# A nanobody against an XVIPCD domain-containing protein

The target is an X-Tfes XVIPCD domain-containing protein from an unclassified Stenotrophomonas, possibly just one domain of it. Its site is mostly helical, with acidic and amide side chains beside small hydrophobic patches.

Target sequence: MPGHPDHALYEQIRDGVAALDAKHGRSFDAISERMSASLLVLAKDNDLSRVDHVVLSNATAQNPAGHTVFLVQGELNDPSHARASMPTAQAVQTPVEQSLQQYESVSQEAQQRAMSRELEQQSQEKQMQQEVRGRAASMG

Starting nanobody: QVQLQESGGGLVQAGGSLRLSCAVSGISLRFGRIYWYRQAPGKQRELVAIIKLTGGTNYADSAKGRFTISRDNTKNTVYLQMDNLKPEDTAVYYCNAVYNGVEYWGQGTQVTVSS

A model of the two together, with the target as the first chain:
């Protein structure tokens, strides 16, 4: 939905998945929809605010090329970039409906984390004010 | 009702291993994160490990390389495998989850590591 807070994030993920499809001679299809929804969950679960790249893993001694899909926030060559990954098979096999349920849960938890930070900041400000007041009283 | 129940604690010699379990009821683990915390006498509660909804894990520096968090969604249970235990790992271990804006804690399980 265009009005949703994560609309831009989801569009970036869909664009990245479409680019991956094009590299492999594929059209954006039902597999791409499943992958996009799974990757939205991955992004939220790892607190990414945007996705600049969607890339597949290189082959390793243990795993073939493309075994893992990565989301990257930032430039690929920037050591401060943020990233998250999940198995490609899981990303393409998880039904969209399940991913949307997981997205709802992750979003609620992210909201709780934000609320907890706000309450902690307010508590620290109150403690700081009490400490200042206590110092003033003892300096008489 | 969401409930978290830890088990698997006990007395163990330094260098030994324990596996803690956090059995979860009232929610499915595939929709949430689970945290392990610990609290030693006279110390503040500290985070030990996280398992995220999508499977990623994070560890406190004191746990890295020795502890492993894992999840079994069919048993709705999270595990903390603790290897090469040290006396400083002695603490009550708690699992923790957030669901529908409410934070849930287990009652804790005691881990005691003797020298």

Nothing here has been measured: every structure and effect is a prediction. Each step swaps nanobody residues in the parent, the best design so far. Numbering is sequential along each chain and follows no antibody scheme.

## Contacts across the binding loops

Q: What happens with valine in place of Ile34 in CDR1 and isoleucine in place of Leu53 in CDR2?

A: Predicted binding is greatly improved, and this becomes the parent. Neither residue at 34 holds a steady contact. Ile53, like leucine, lies against target Gln102 and Val106 and hydrogen-bonds through its backbone to target Asp45. Elsewhere, binder Thr54 and Asn100 gain backbone hydrogen bonds to target Gln90 and Ser105 respectively, though Thr54 stops packing against Asp45. The loops may sit better, but neither swap can be credited alone.

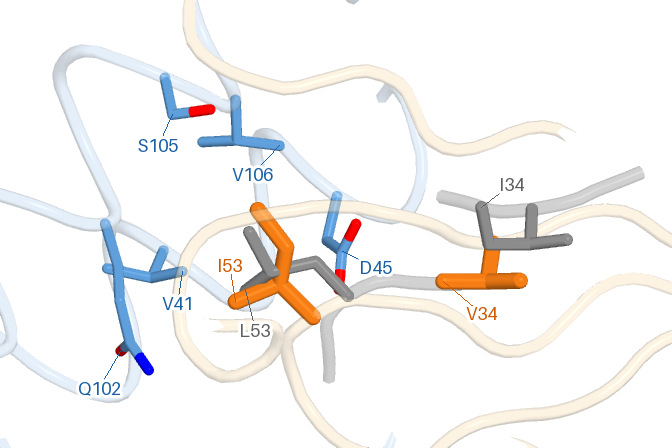
Ile53 and Val34 near target Asp45, Gln102 and Val106, with old side chains gray, new ones orange and target residues blue. Only one of the repeated predictions is pictured each time, with dashes for its possible hydrogen bonds; the description keeps to bonds found in a majority of the models.

Q: How about tyrosine in place of Arg33 in CDR1, with histidine in place of Val98 in CDR3?

A: The variant scores far below the parent and has no reliable pose. Arg33 forms salt bridges with target Asp45 and Glu109, and Val98 also rests against Glu109. Losing the positive charge is a plausible cause, though histidine may contribute.

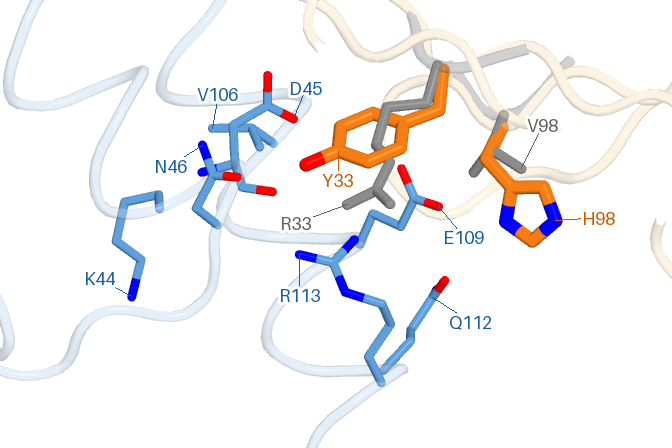
Tyr33 and His98, laid onto the parent's pose, near target Asp45, Glu109 and Arg113.

Q: What do threonine in place of Arg30 and serine in place of Phe31 do to CDR1?

A: They reduce predicted binding. Both backbone hydrogen bonds survive, to target Gln102 and Ser105, but the shorter side chains give up packing against target Gln98, Gln101 and Gln102. Binder Arg33 also loses its bridge to target Glu109. New contacts with target Gln112 and Arg113 apparently cannot compensate.

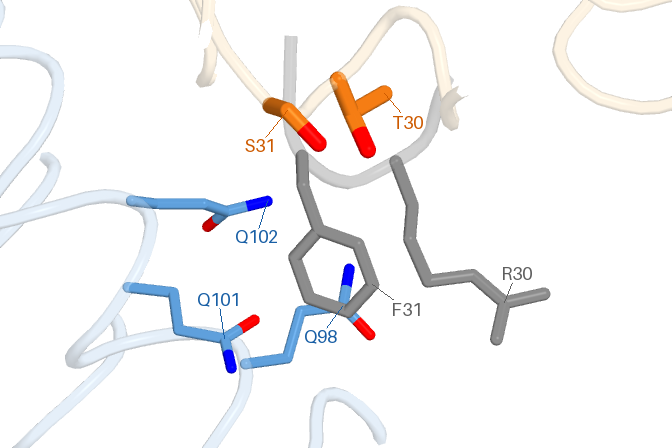
Thr30 and Ser31 beside target Gln98, Gln101 and Gln102.

## CDR3

Q: How does the design fare with lysine in place of both Tyr99 and Gly101?

A: It is a poorer predicted binder. Tyr99 only grazes target Ser105, and Lys99 makes no lasting contact. Lys101 reaches target Gln108 but lacks glycine's backbone hydrogen bond to target Gln112. Binder Arg33, Thr54 and Asn100 also lose polar links, suggesting a shift across the interface.

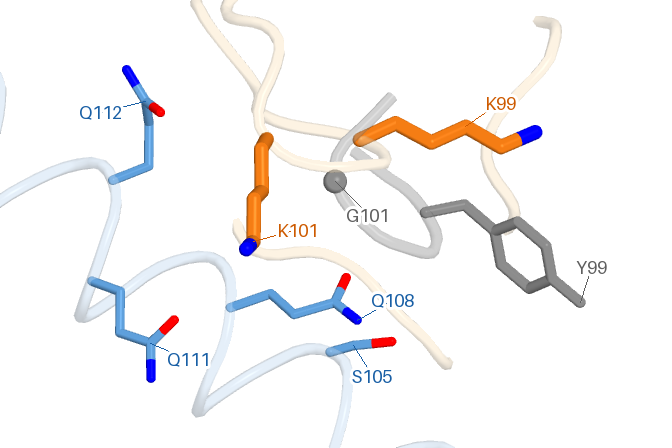
Lys99 and Lys101 near target Ser105, Gln108 and Gln112.

Q: And with threonine in place of Tyr99 and tyrosine in place of Gly101?

A: This pair is far inferior by the score, and its placement is uncertain. The loop may need glycine's small size or flexibility to bond with target Gln112. However, both CDR3 variants also remove Tyr99, so the cause remains open.

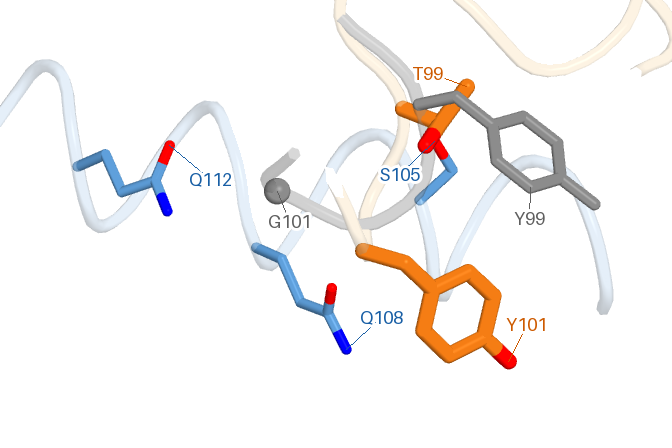
Thr99 and Tyr101, laid onto the parent's pose, near target Ser105, Gln108 and Gln112.

## The acidic patch and the glutamine-rich helix

Q: What follows from arginine in place of Lys52 in CDR2?

A: Predicted binding is sharply reduced. Lysine packs against target Asp45 and hydrogen-bonds to target Asn46. Arginine keeps the packing but bonds to the Asp45 backbone instead, while binder Thr54 loses its link to target Gln90. The charge is the same, so the broader tip probably fits less well.

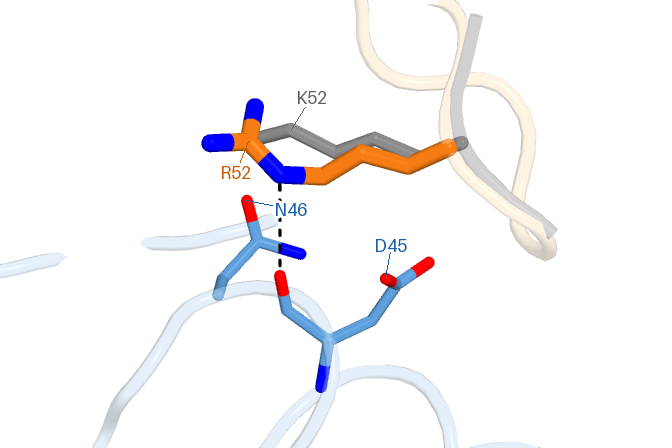
Arg52 beside target Asp45 and Asn46.

Q: What comes of tyrosine in place of Phe31 and alanine in place of Gly32 in CDR1?

A: The design scores above the parent and replaces it. Tyr31 keeps the ring's packing against target Gln98, Gln101 and Gln102 and the backbone bond to target Ser105, and adds a hydrogen bond to Gln101. A hydroxyl-bearing ring suits such amides. Ala32 loses glycine's faint touch on Ser105 but might stiffen the loop, so the credit cannot be divided.

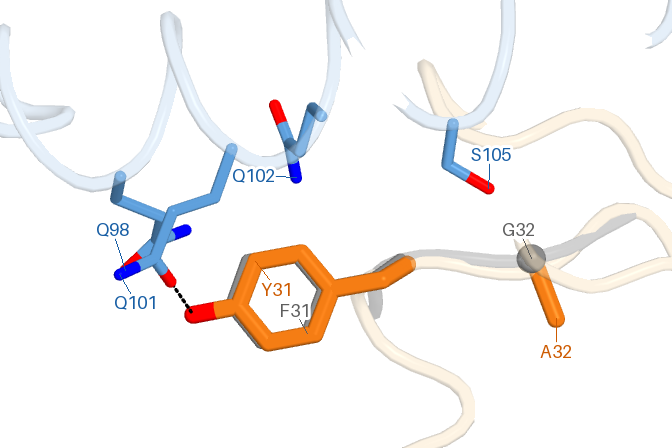
Tyr31 and Ala32 near target Gln98, Gln101, Gln102 and Ser105.

Q: What about arginine in place of Tyr31, with histidine in place of Asn100 in CDR3?

A: The result is a much poorer predicted binder, with no trustworthy pose. The swaps remove the ring lying on the target's glutamines and alter a residue that packs and bonds against target Ser105. Either change could be responsible.

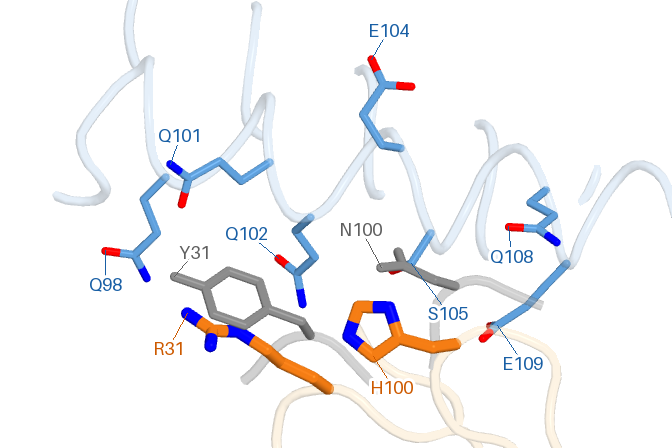
Arg31 and His100 near target Gln101, Gln102, Ser105 and Gln108.

Q: What does leucine in place of Arg33 do on its own?

A: Predicted binding falls steeply, and the complex cannot be placed with confidence. Leucine can neither pair with target Asp45 and Glu109 nor hydrogen-bond through its side chain to the Asp45 backbone. Those interactions seem to outweigh any repulsion between arginine and nearby target Arg113.

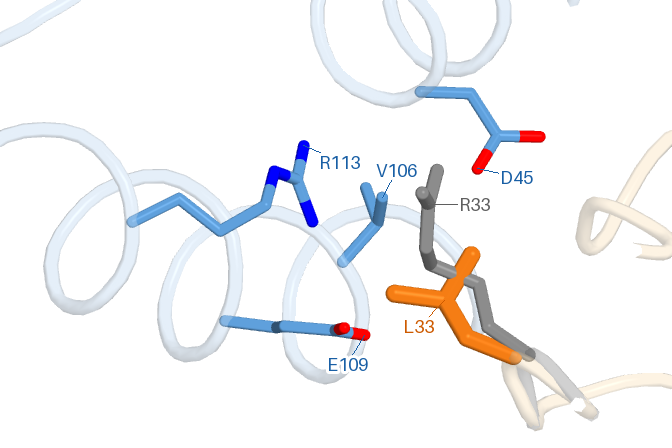
Leu33, laid onto the parent's pose, near target Asp45, Glu109 and Arg113.

## CDR2

Q: What is the effect of phenylalanine in place of Lys52 and proline in place of Thr54?

A: The design scores far below the parent, without a dependable pose. Phenylalanine cannot supply lysine's hydrogen bond to target Asn46. Thr54 bonds to target Asp45 through both side chain and backbone, whereas proline has neither a hydroxyl nor a backbone NH. Both losses plausibly matter.

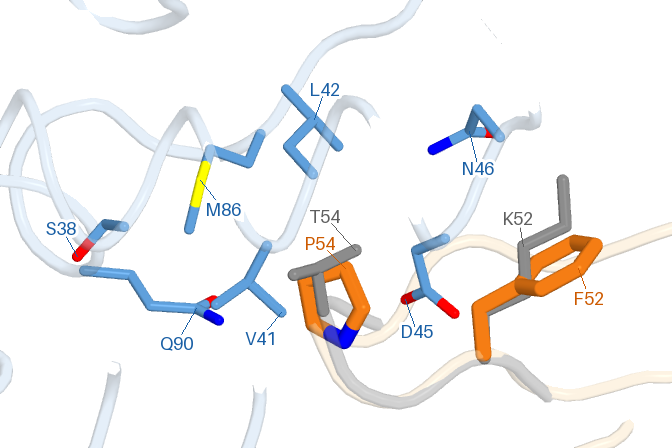
Phe52 and Pro54, laid onto the parent's pose, near target Val41, Leu42, Asp45 and Asn46.

Q: And serine in place of Thr54 alone?

A: It too is far inferior by the score, with its pose in doubt. Serine keeps the hydroxyl but lacks threonine's methyl group. That methyl probably supports the packing against target Val41 and Leu42 and helps aim the hydroxyl at target Asp45.

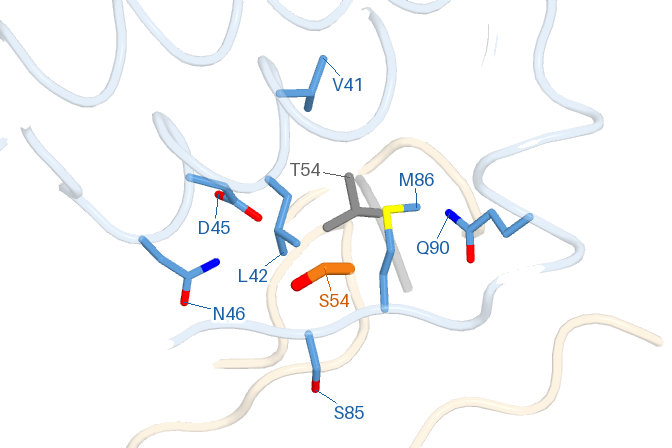
Ser54 near target Val41, Leu42, Asp45 and Gln90.

## CDR1 and its neighbouring loop

Q: What happens with isoleucine in place of Arg30?

A: Predicted binding is improved, and the variant becomes the parent. Like arginine, isoleucine packs against target Gln98 and keeps the backbone hydrogen bond to target Gln102. The contacts therefore do not explain the gain, though the charge appears dispensable.

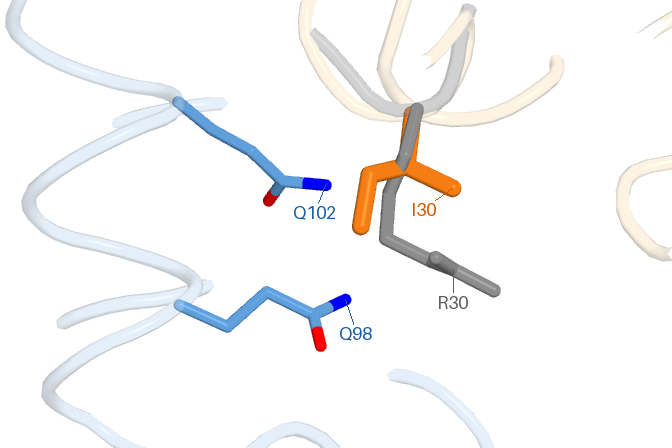
Ile30 beside target Gln98 and Gln102.

Q: How does leucine in place of Arg33 fare in this parent?

A: Again it scores far lower. This time a pose emerges, with Leu33 resting against target Glu109 but the salt bridges gone. Binder Lys52 and Thr54 gain contacts with target Asp45, while Thr54 loses its bond to target Gln90. Packing seems a poor substitute for charge here.

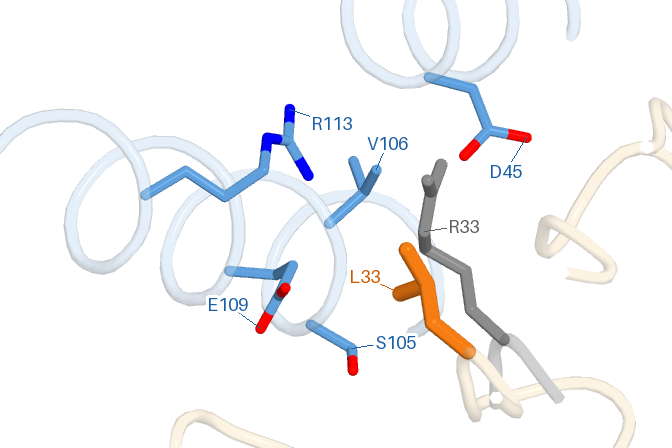
Leu33 near target Asp45, Val106, Glu109 and Arg113.

Q: What about leucine in place of Asn58 in CDR2?

A: Predicted binding is reduced. Asparagine only brushes target Gly140, and leucine has no steady partner. So small a change in contacts leaves the decline unexplained.

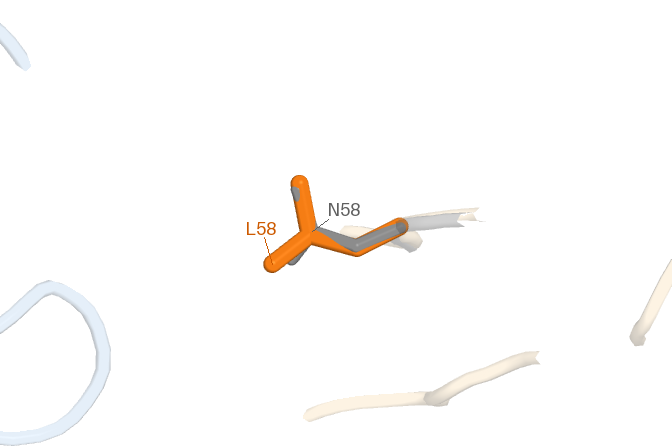
Leu58, with the parent laid onto the new pose and no target residue close enough to draw.

Q: What results from histidine in place of Arg33 and arginine in place of Ile53?

A: This is a far poorer predicted binder, with no convincing pose. Histidine is shorter and mostly uncharged, so it is unlikely to bridge target Asp45 and Glu109. Arg53 would also bring charge to where isoleucine meets hydrophobic target Val106. Its own effect is unknown.

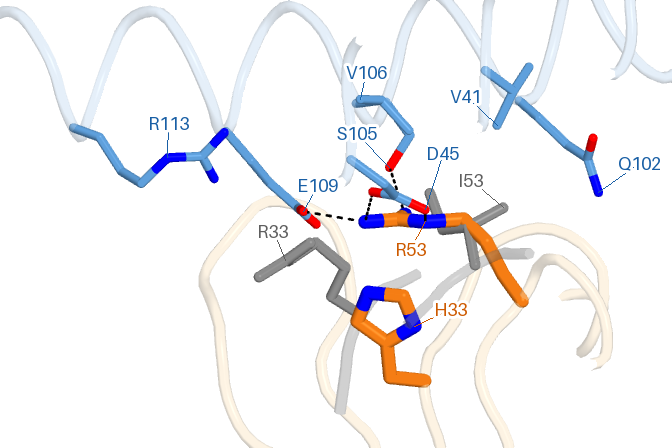
His33 and Arg53 near target Asp45, Gln102, Val106 and Glu109.

## The whole interface

The best design carries Ile30, Tyr31, Ala32, Val34 and Ile53. It scores far above the start, and its interface is predicted with confidence.

Final nanobody: QVQLQESGGGLVQAGGSLRLSCAVSGISLIYARVYWYRQAPGKQRELVAIIKITGGTNYADSAKGRFTISRDNTKNTVYLQMDNLKPEDTAVYYCNAVYNGVEYWGQGTQVTVSS

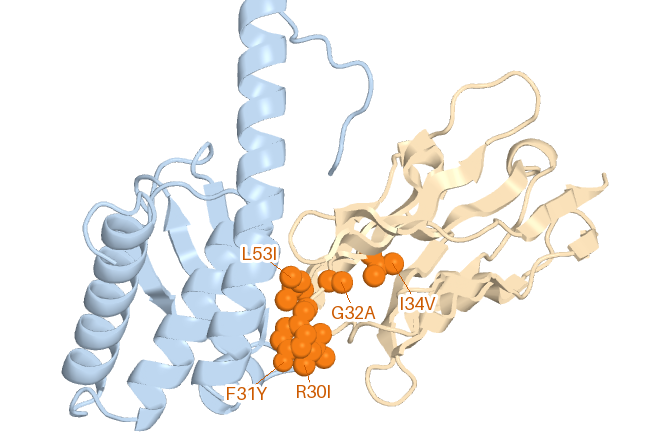
The final complex, with the target pale blue, the binder pale orange and changed side chains as orange spheres.

The predictions favor a binder anchored on target Asp45 and Glu109. Binder Arg33 bridges them, and Tyr35 also bonds to Glu109. In CDR2, Lys52 reaches target Asn46, Ile53 covers target Val106, and Thr54 combines a hydroxyl for Asp45 with packing against target Val41 and Leu42. Along the target's glutamine-rich helix, the favored design offers a hydrophobic side chain at binder position 30, a hydrogen-bonding aromatic ring at 31, and backbone bonds from Asn100 and Gly101 to target Ser105 and Gln112.

The predictions argue against removing the charge at binder position 33, against leucine at 58, and against even conservative swaps of Lys52 and Thr54. Shrinking positions 30 and 31 or enlarging 101 also looks unfavorable, although that evidence comes only from paired swaps.